The target was a cupin from Cyanobacteriota, with the sequence: MIQGRATQGQDWMVADDGQVQACTTPRQWDLLETPYHFHRFLTQVEDVLKKSLNEYDCLPAIRHLVRKLALNSYWLQTQHPKLSTLSDVAIQTLYNEIGYPLTVQTNTYPPGMVSPIHNHGTWGVVTLLKGEEKNTFWQHTPTQAFKDKLTPVGEKIFRPGDVISFSPGAIHCVEAVGSTPLVTFNLYGETHSKDRFKFDPKTHQAKNF

Its site combined a helical surface, nearby loops and an exposed strand edge. The starting design was a 76-residue minibinder: GTSDPEFADVEVKVRRDKDGDVSLAISYTDKDSGRWRTVYVHSDPSFDLDDLDALLRDMFAVSVDEVDLEFFSEDN

A model of the two together, with the target as the first chain:
């Protein structure tokens, strides 16, 4: 039942300008005869990144690896960060390596929580393990008076089985919809706080975070 | 174990903080790349040895009996 929903999901790409594109995913790679282990996942992501000078070109392969992990790791599907409050995201960091800084984490959002409007300053690949996630997308549209002005572009609800990739400049806001917590698996490239911003659409200002 | 020998000995450091939360540092040498890697996992106070065994089997294809375990507790 859960595997059937996951194999029916779609791959997506969110560009710097907030445009969202559906991507094709061959179905024969969704289910494996044996578990797909996290250590293998990490090595295979590294191998994909080493083979290209442009990380953007790696995203289709990385989305495939993320989907493969999400569908074939029982632990990942069942062991999620527990909320200590209803006002904060619970984050479980799953990986850190000196000298090759991927960020891998699972997040649990309280029902109804809305994130800041933000980018990541690096590429990202996200899949939903549980719940539904409303994304709103924004385009950076600077003017002479407001150099961090944003323009809303659209919105979309993602569900378990969707795998979403983001370009480094993609700006979005995430809402946990429904009455149950939202749980996501998140893979990001090297995180530099100086390149990661939250935005205030009322003041047209951005701040590092 | 009986899996592909992709990495050298696995070392697991288990720490409980003052609230009982569990932090794991799971370190290994990846055989294919020769790189030393550490995976960090954080969990709530209910996390026990059976949970660790399940996690290691799922994430690394090893059992708790196949790793070098070291336990730490929060100093006051």
């Amino acid at each position: 039942m859960i595997q059937g929903r996951a194999t029916q999901g779609q791959d997506w790409m969110v560009a710097d300008d907030g445009q969202v594109q559906a991507c094709t995913t061959p179905r024969q790679w969704d289910l494996l005869e044996t578990p797909y282990h996290f250590h293998r996942f990490l090595t295979q992501v590294e191998d994909v990144l080493k083979k290209s000078l442009n990380e953007y070109d790696c995203l289709p392969a990385i989305r495939h690896l993320v989907r493969k992990l999400a569908l074939n790791s029982y632990w990942l599907q069942t062991q999620h960060p527990k909320l200590s409050t209803l006002s904060d995201v619970a984050i479980q960091t799953l990986y850190n390596e000196i000298g090759y800084p991927l960020t891998v984490q699972t997040n649990t959002y309280p029902p109804g929580m809305v994130s800041p409007i933000h980018n990541h300053g690096t590429w990202g690949v996200v899949t939903l393990l549980k719940g539904e996630e409303k994304n709103t997308f924004w385009q950076h549209t600077p003017t002479q008076a407001f150099k961090d002005k944003l323009t809303p572009v659209g919105e979309k609800i993602f569900r378990p089985g969707d795998v979403i990739s983001f370009s480094p400049g993609a700006i979005h806001c995430v809402e946990a919809v429904g009455s149950t917590p939202l749980v996501t698996f998140n893979l990001y490239g090297e995180t530099h706080s100086k390149d990661r911003f939250k935005f205030d659409p009322k003041t047209h200002q951005a701040k590092n975070f | 174990g009986t899996s592909d020998p992709e990495f050298a000995d696995v070392e697991v450091k288990v720490r409980r903080d003052k609230d009982g939360d569990v932090s794991l540092a799971i370190s290994y040498t990846d055989k294919d790349s020769g790189r030393w890697r550490t995976v960090y996992v954080h969990s709530d106070p209910s996390f026990d040895l059976d949970d660790l065994d399940a996690l290691l089997r799922d994430m690394f294809a090893v059992s708790v009996d196949e790793v070098d375990l070291e336990f730490f507790s929060e100093d006051n």

The binder's third strand paired with the target's strand at Leu94, while its helix lay against target His37, Phe38, His39 and Trp75. All structures and binding effects were computed, and none was measured. Each round made substitutions in the best design so far, initially the starting binder.

Round 1 tested Arg35→Glu. According to the prediction, this variant bound the target worse than the starting design. Arg35, on the third strand, had formed salt bridges with target Glu46 and Glu97 and rested against target Tyr100. The variant could not be placed reliably, plausibly because a carboxylate would repel that acidic patch. Arg35 stayed.

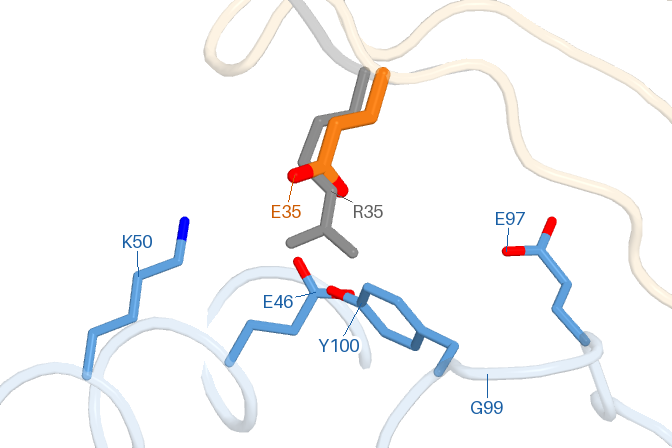
Arg35→Glu near target Glu46, Lys50, Glu97 and Tyr100, with the old side chain gray, the new one orange and target residues blue. These views use one predicted model apiece and draw its polar contacts as dashes; the description keeps to bonds found in a majority of the models.

As for Tyr40→His in round 2, the binder ended up with weaker predicted binding. Tyr40 had paired through its backbone with target Leu94, and the variant had no dependable pose. Histidine has the same backbone groups, so that contact did not explain the loss. Tyrosine was kept.

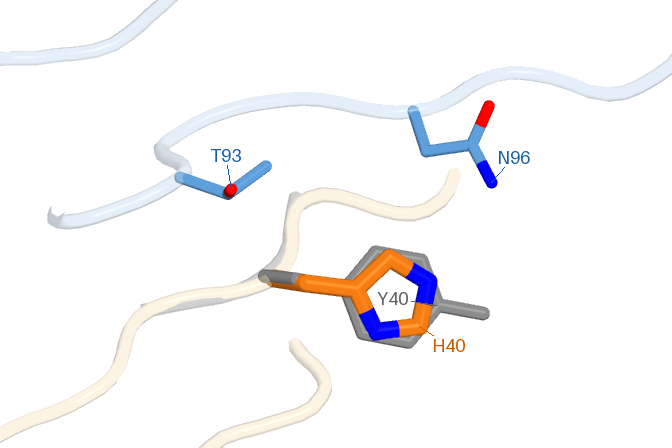
Tyr40→His, laid onto the earlier design's pose, beside target Thr93 and Asn96.

In the Val39→Arg variant of round 3, the binder's modelled hold on the target was weaker. Val39 had packed against target Phe38 from the third strand. No convincing complex emerged with arginine, whose long, charged side chain probably suited this nonpolar spot poorly. The substitution was dropped.

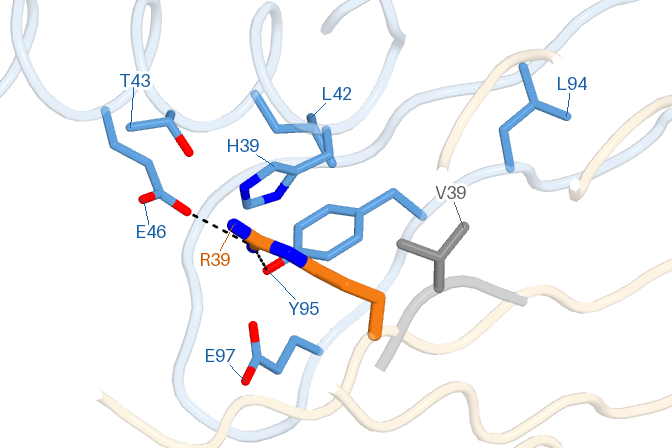
Val39→Arg among target Leu42, Thr43, Glu46, Leu94 and Tyr95.

The round 4 binder, with Asp4→Asn and Arg37→Phe, was expected to bind less avidly than the best design so far. Asp4, in a loop, had made no steady contact, whereas Arg37 had hydrogen-bonded to target Thr43 and formed salt bridges with target Glu46 and Glu97. The variant's placement was uncertain. Losing arginine's polar contacts seemed the likelier cause, though neither substitution was tested alone. The pair was set aside.

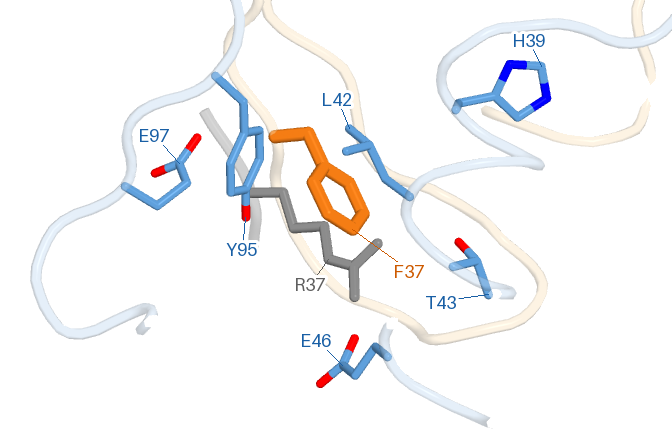
Arg37→Phe near target Thr43, Glu46, Tyr95 and Glu97.

Round 5 combined Asp4→Asn with His42→Glu. According to the prediction, this variant bound far better than the best design so far. Asn4 gained a hydrogen bond to target His39, as did the backbone of binder Met59, while binder Arg37 lost its salt bridge to target Glu97. On the third strand, Glu42 kept histidine's backbone hydrogen bond to target Gln92. The gain could not be assigned to either substitution, and both were carried forward.

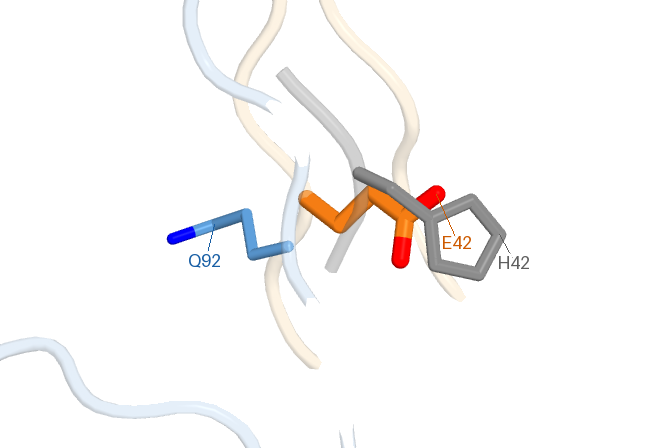
His42→Glu beside target Gln92.

As for Phe60→Ser in round 6, the binder was predicted to bind far worse. Phe60, on the helix, had lain against target His39, and the serine variant found no well-defined position. A small polar group probably could not replace the ring's broad packing surface. Phe60 remained.

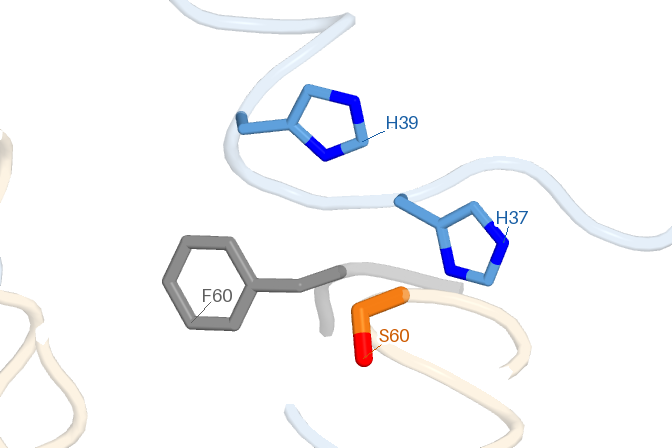
Phe60→Ser next to target His37 and His39.

In round 7's Arg35→Pro variant, the computed hold on the target was far weaker. Arg35 had still bridged target Glu46 and Glu97, and no reliable complex was obtained without it. Like glutamate earlier, proline removed the positive charge, and it may also have distorted the strand. It was not kept.

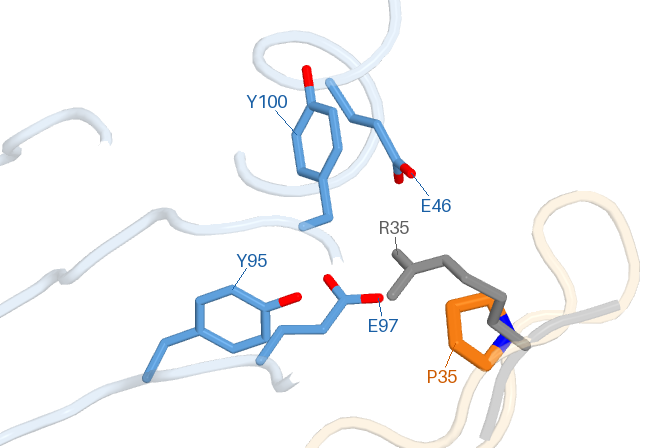
Arg35→Pro near target Glu46, Tyr95, Glu97 and Tyr100.

The binder with Glu6→Asp, in round 8, was expected to bind about as avidly as the best design so far. Both acids made a salt bridge from this loop to target Arg40, and both touched and hydrogen-bonded to target His39. The shorter side chain apparently reached well enough, but Glu6 was retained.

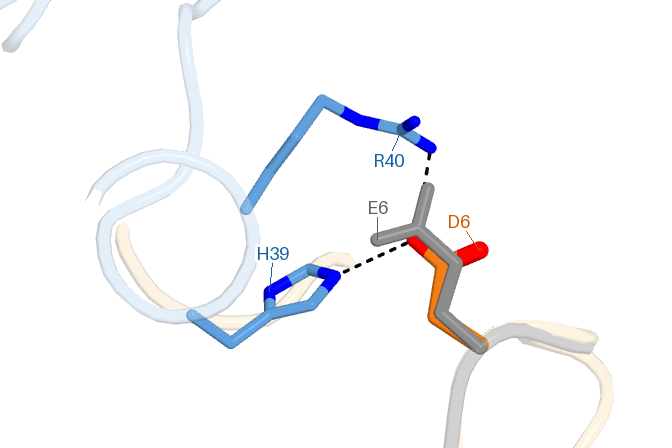
Glu6→Asp beside target His39 and Arg40.

Round 9 tested Met59→Val, which the prediction had binding far worse than the best design so far. Met59, on the helix, had nestled against target Phe38 and Trp75, with backbone hydrogen bonds to target Phe38 and His39. The variant's pose was unresolved. Short, β-branched valine probably lacked methionine's reach and suited the helix less well, and it was dropped.

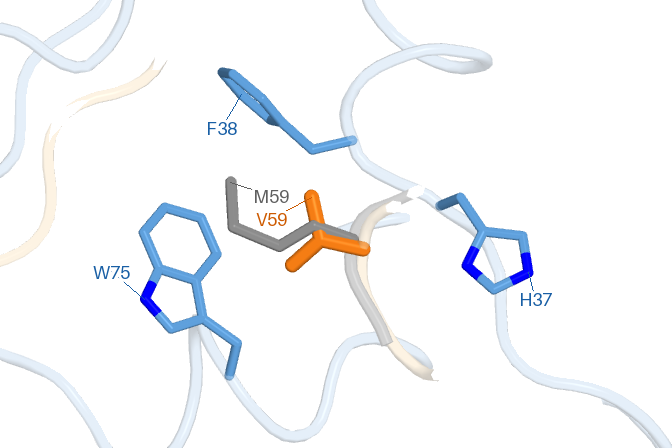
Met59→Val with target His37, Phe38 and Trp75.

As for Glu6→Asp with Tyr40→Arg in round 10, predicted binding ended up far worse. Glu6 had paired with target Arg40, and the Tyr40 backbone with target Leu94, but the new complex was too uncertain to read. Since Glu6→Asp alone had been neutral, suspicion fell on Tyr40→Arg. Neither was kept.

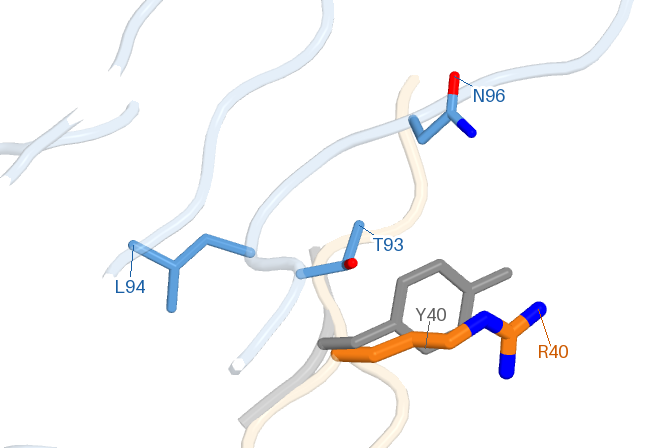
Tyr40→Arg, superimposed on the earlier design's pose, near target Thr93, Leu94 and Asn96.

With Tyr40→Arg alone, in round 11, the binder's modelled hold was far weaker. The strand pairing with target Leu94 again gave way to an uncertain placement, so this substitution sufficed for the loss. Together with the histidine result, this suggested that tyrosine's side chain helped support the paired strand, although the contacts did not show how. Tyr40 stayed.

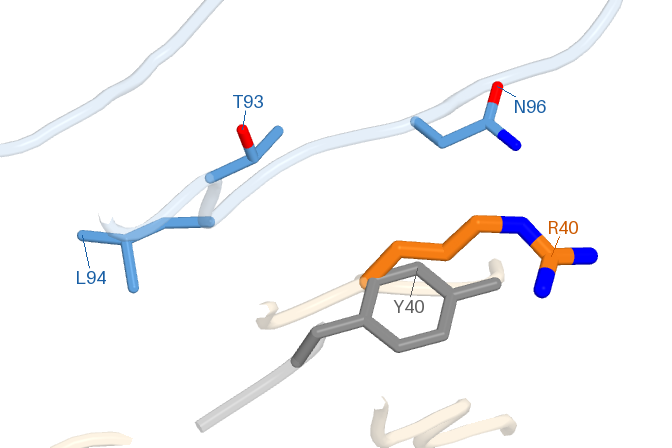
Tyr40→Arg beside target Thr93, Leu94 and Asn96.

The round 12 binder, with Asp32→His, was expected to bind more avidly than the best design so far. Asp32, in a loop, had only grazed target Thr43. Histidine settled against target Thr43 and Asp47 and hydrogen-bonded to the latter, so a ring able to donate a hydrogen bond seemed to suit this acidic helix better than a carboxylate. His32 was carried forward, despite the loss of hydrogen bonds elsewhere to target His37 and His39.

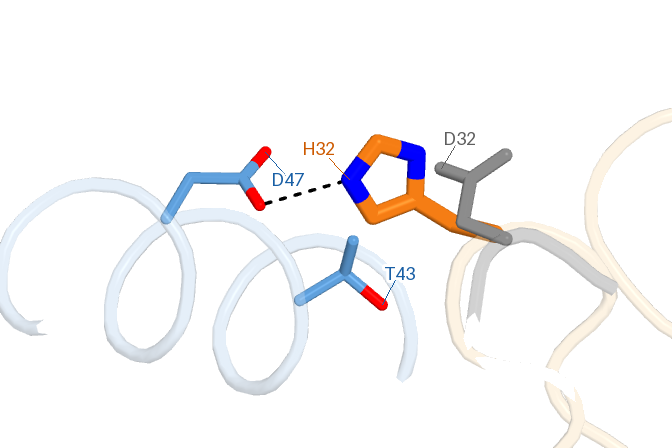
Asp32→His with target Thr43 and Asp47.

Round 13 tested Ala61→Asn. According to the prediction, it bound better than the best design so far. Both residues leaned on target His37 from just beyond the binder's helix. Elsewhere, binder Met59 gained a backbone hydrogen bond with target His39, and packing appeared at target Gln92 and Ser73 but disappeared at target Lys82. The benefit may therefore have been indirect. Asn61 was adopted.

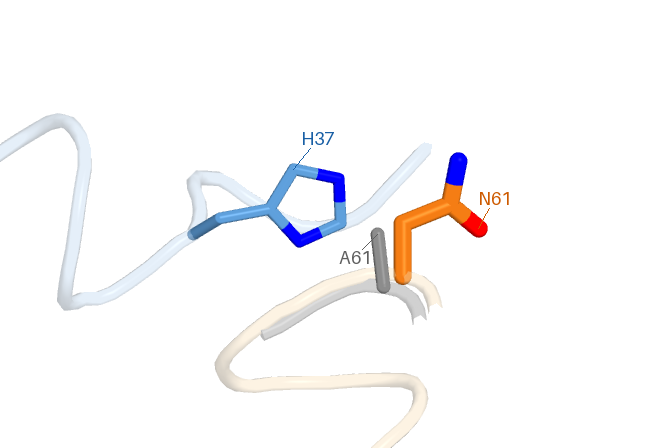
Ala61→Asn beside target His37.

As for Val39→Ala in round 14, the binder ended up binding far worse in the model. Alanine still touched target Phe38, but binder Asp58 lost its packing against target Ser73 and Tyr74. With arginine also disfavored, the position appeared to need a nonpolar side chain of moderate bulk. Val39 remained.

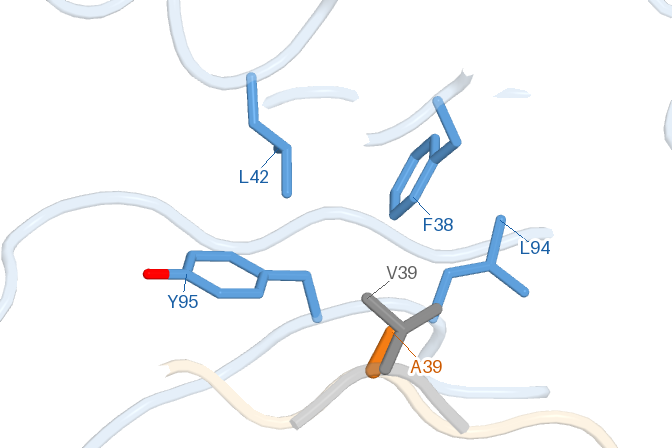
Val39→Ala among target Phe38, Leu42, Leu94 and Tyr95.

In the Phe7→Ile variant of round 15, the predicted hold on the target was stronger. This loop position packed against target His39 before and after. Binder Asn4 regained a hydrogen bond to that histidine and binder Asp30 came to rest on target Thr43, while some packing at target Asp47 and Ser73 was lost. The smaller side chain may have let its neighbors settle better. Ile7 was carried forward.

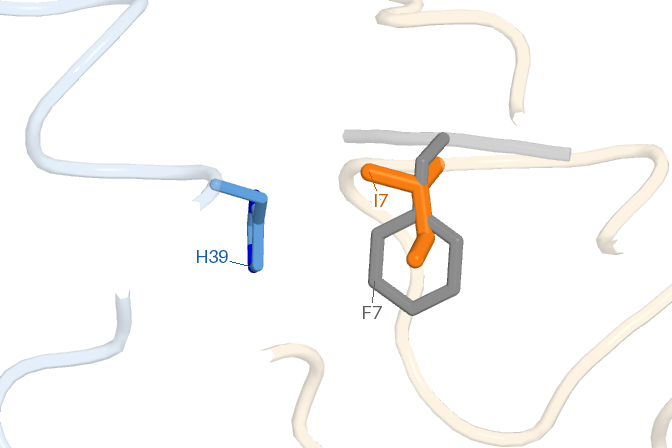
Phe7→Ile next to target His39.

The binder with Phe60→Tyr and Asn61→Trp, in round 16, was expected to bind far less avidly than the best design so far. The new residues kept their respective contacts with target His39 and His37, but binder Tyr40 lost its backbone pairing with target Leu94. Added bulk at the helix end may have shifted the binder. Neither substitution could be blamed individually, and both were dropped.

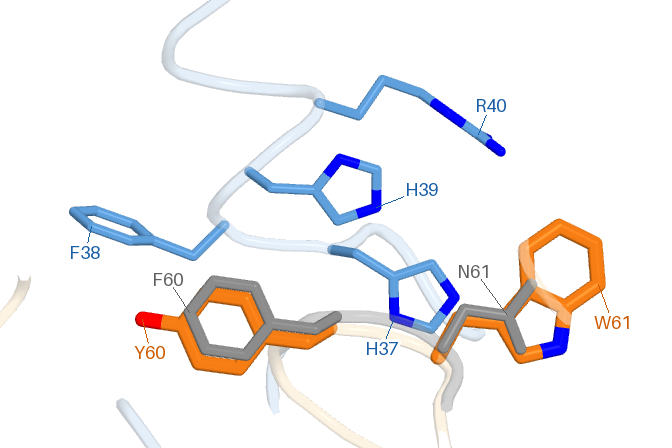
Phe60→Tyr and Asn61→Trp with target His37, Phe38, His39 and Arg40.

Round 17 tested Thr38→Val, which was predicted to bind much like the best design so far. The Thr38 backbone had hydrogen-bonded to target Glu97, whereas valine merely brushed target Leu94 and Tyr95. Their shared β-branched shape probably preserved the third strand. Thr38 was retained.

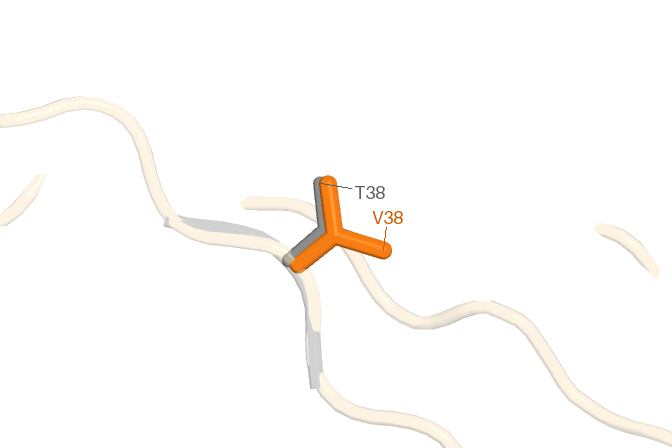
Thr38→Val, with no target residue close enough to be drawn.

As for Asp30→Tyr in round 18, computed binding ended up worse. Asp30, on the second strand, had hydrogen-bonded to target Thr43 despite lying near the like-charged target Glu46. Tyrosine kept only the packing against that threonine, and binder His32 lost its contacts with target Thr43 and Asp47. The large ring probably displaced the neighboring loop, and Asp30 stayed.

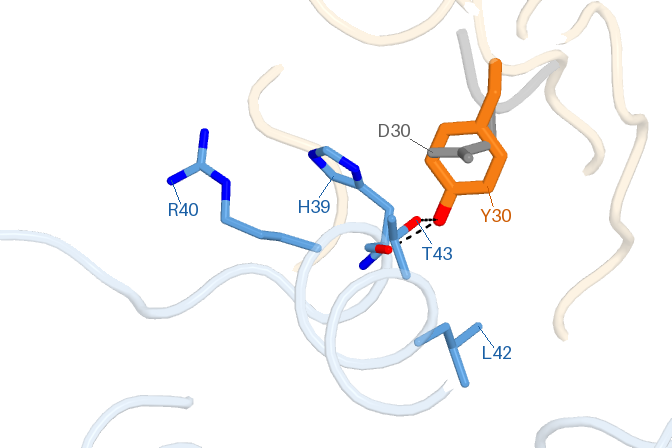
Asp30→Tyr near target His39, Arg40, Leu42 and Thr43.

The best design overall was that of round 15, which carried Asp4→Asn, Phe7→Ile, Asp32→His, His42→Glu and Ala61→Asn. It was predicted to bind far better than the start, with a confidently modelled interface. Its sequence was: GTSNPEIADVEVKVRRDKDGDVSLAISYTDKHSGRWRTVYVESDPSFDLDDLDALLRDMFNVSVDEVDLEFFSEDN

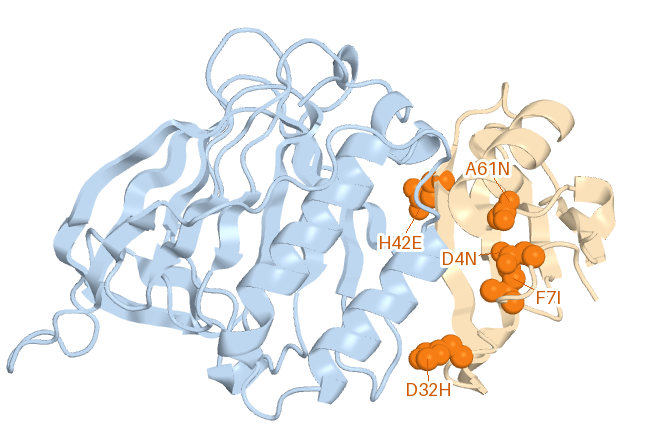
The whole final complex, with the target pale blue, the binder pale orange and side chains that differ from the start as orange spheres.

The predictions favored a closely fitted nonpolar center, with binder Val39 and Met59 against target Phe38, the methionine also against target Trp75, and binder Phe60 and Ile7 against target His39. Beside it, they favored tyrosine at binder position 40, where the backbone paired with target Leu94. The target's acidic face was best met by arginines at binder positions 35 and 37, near target Glu46, although the latter was never varied alone. Small or moderate polar groups suited the rim, with binder Asp30 at target Thr43, binder His32 at target Asp47 and binder Asn61 at target His37. Binder Asn4 and Glu42 were supported only as a pair, and conservative substitutions at binder positions 6 and 38 made little difference.

In the binder, the predictions disfavored removing either arginine, replacing Tyr40 with histidine or arginine, shrinking Val39, Met59 or Phe60, putting a long charged side chain at position 39, and adding bulk at position 30 or at positions 60 and 61 together.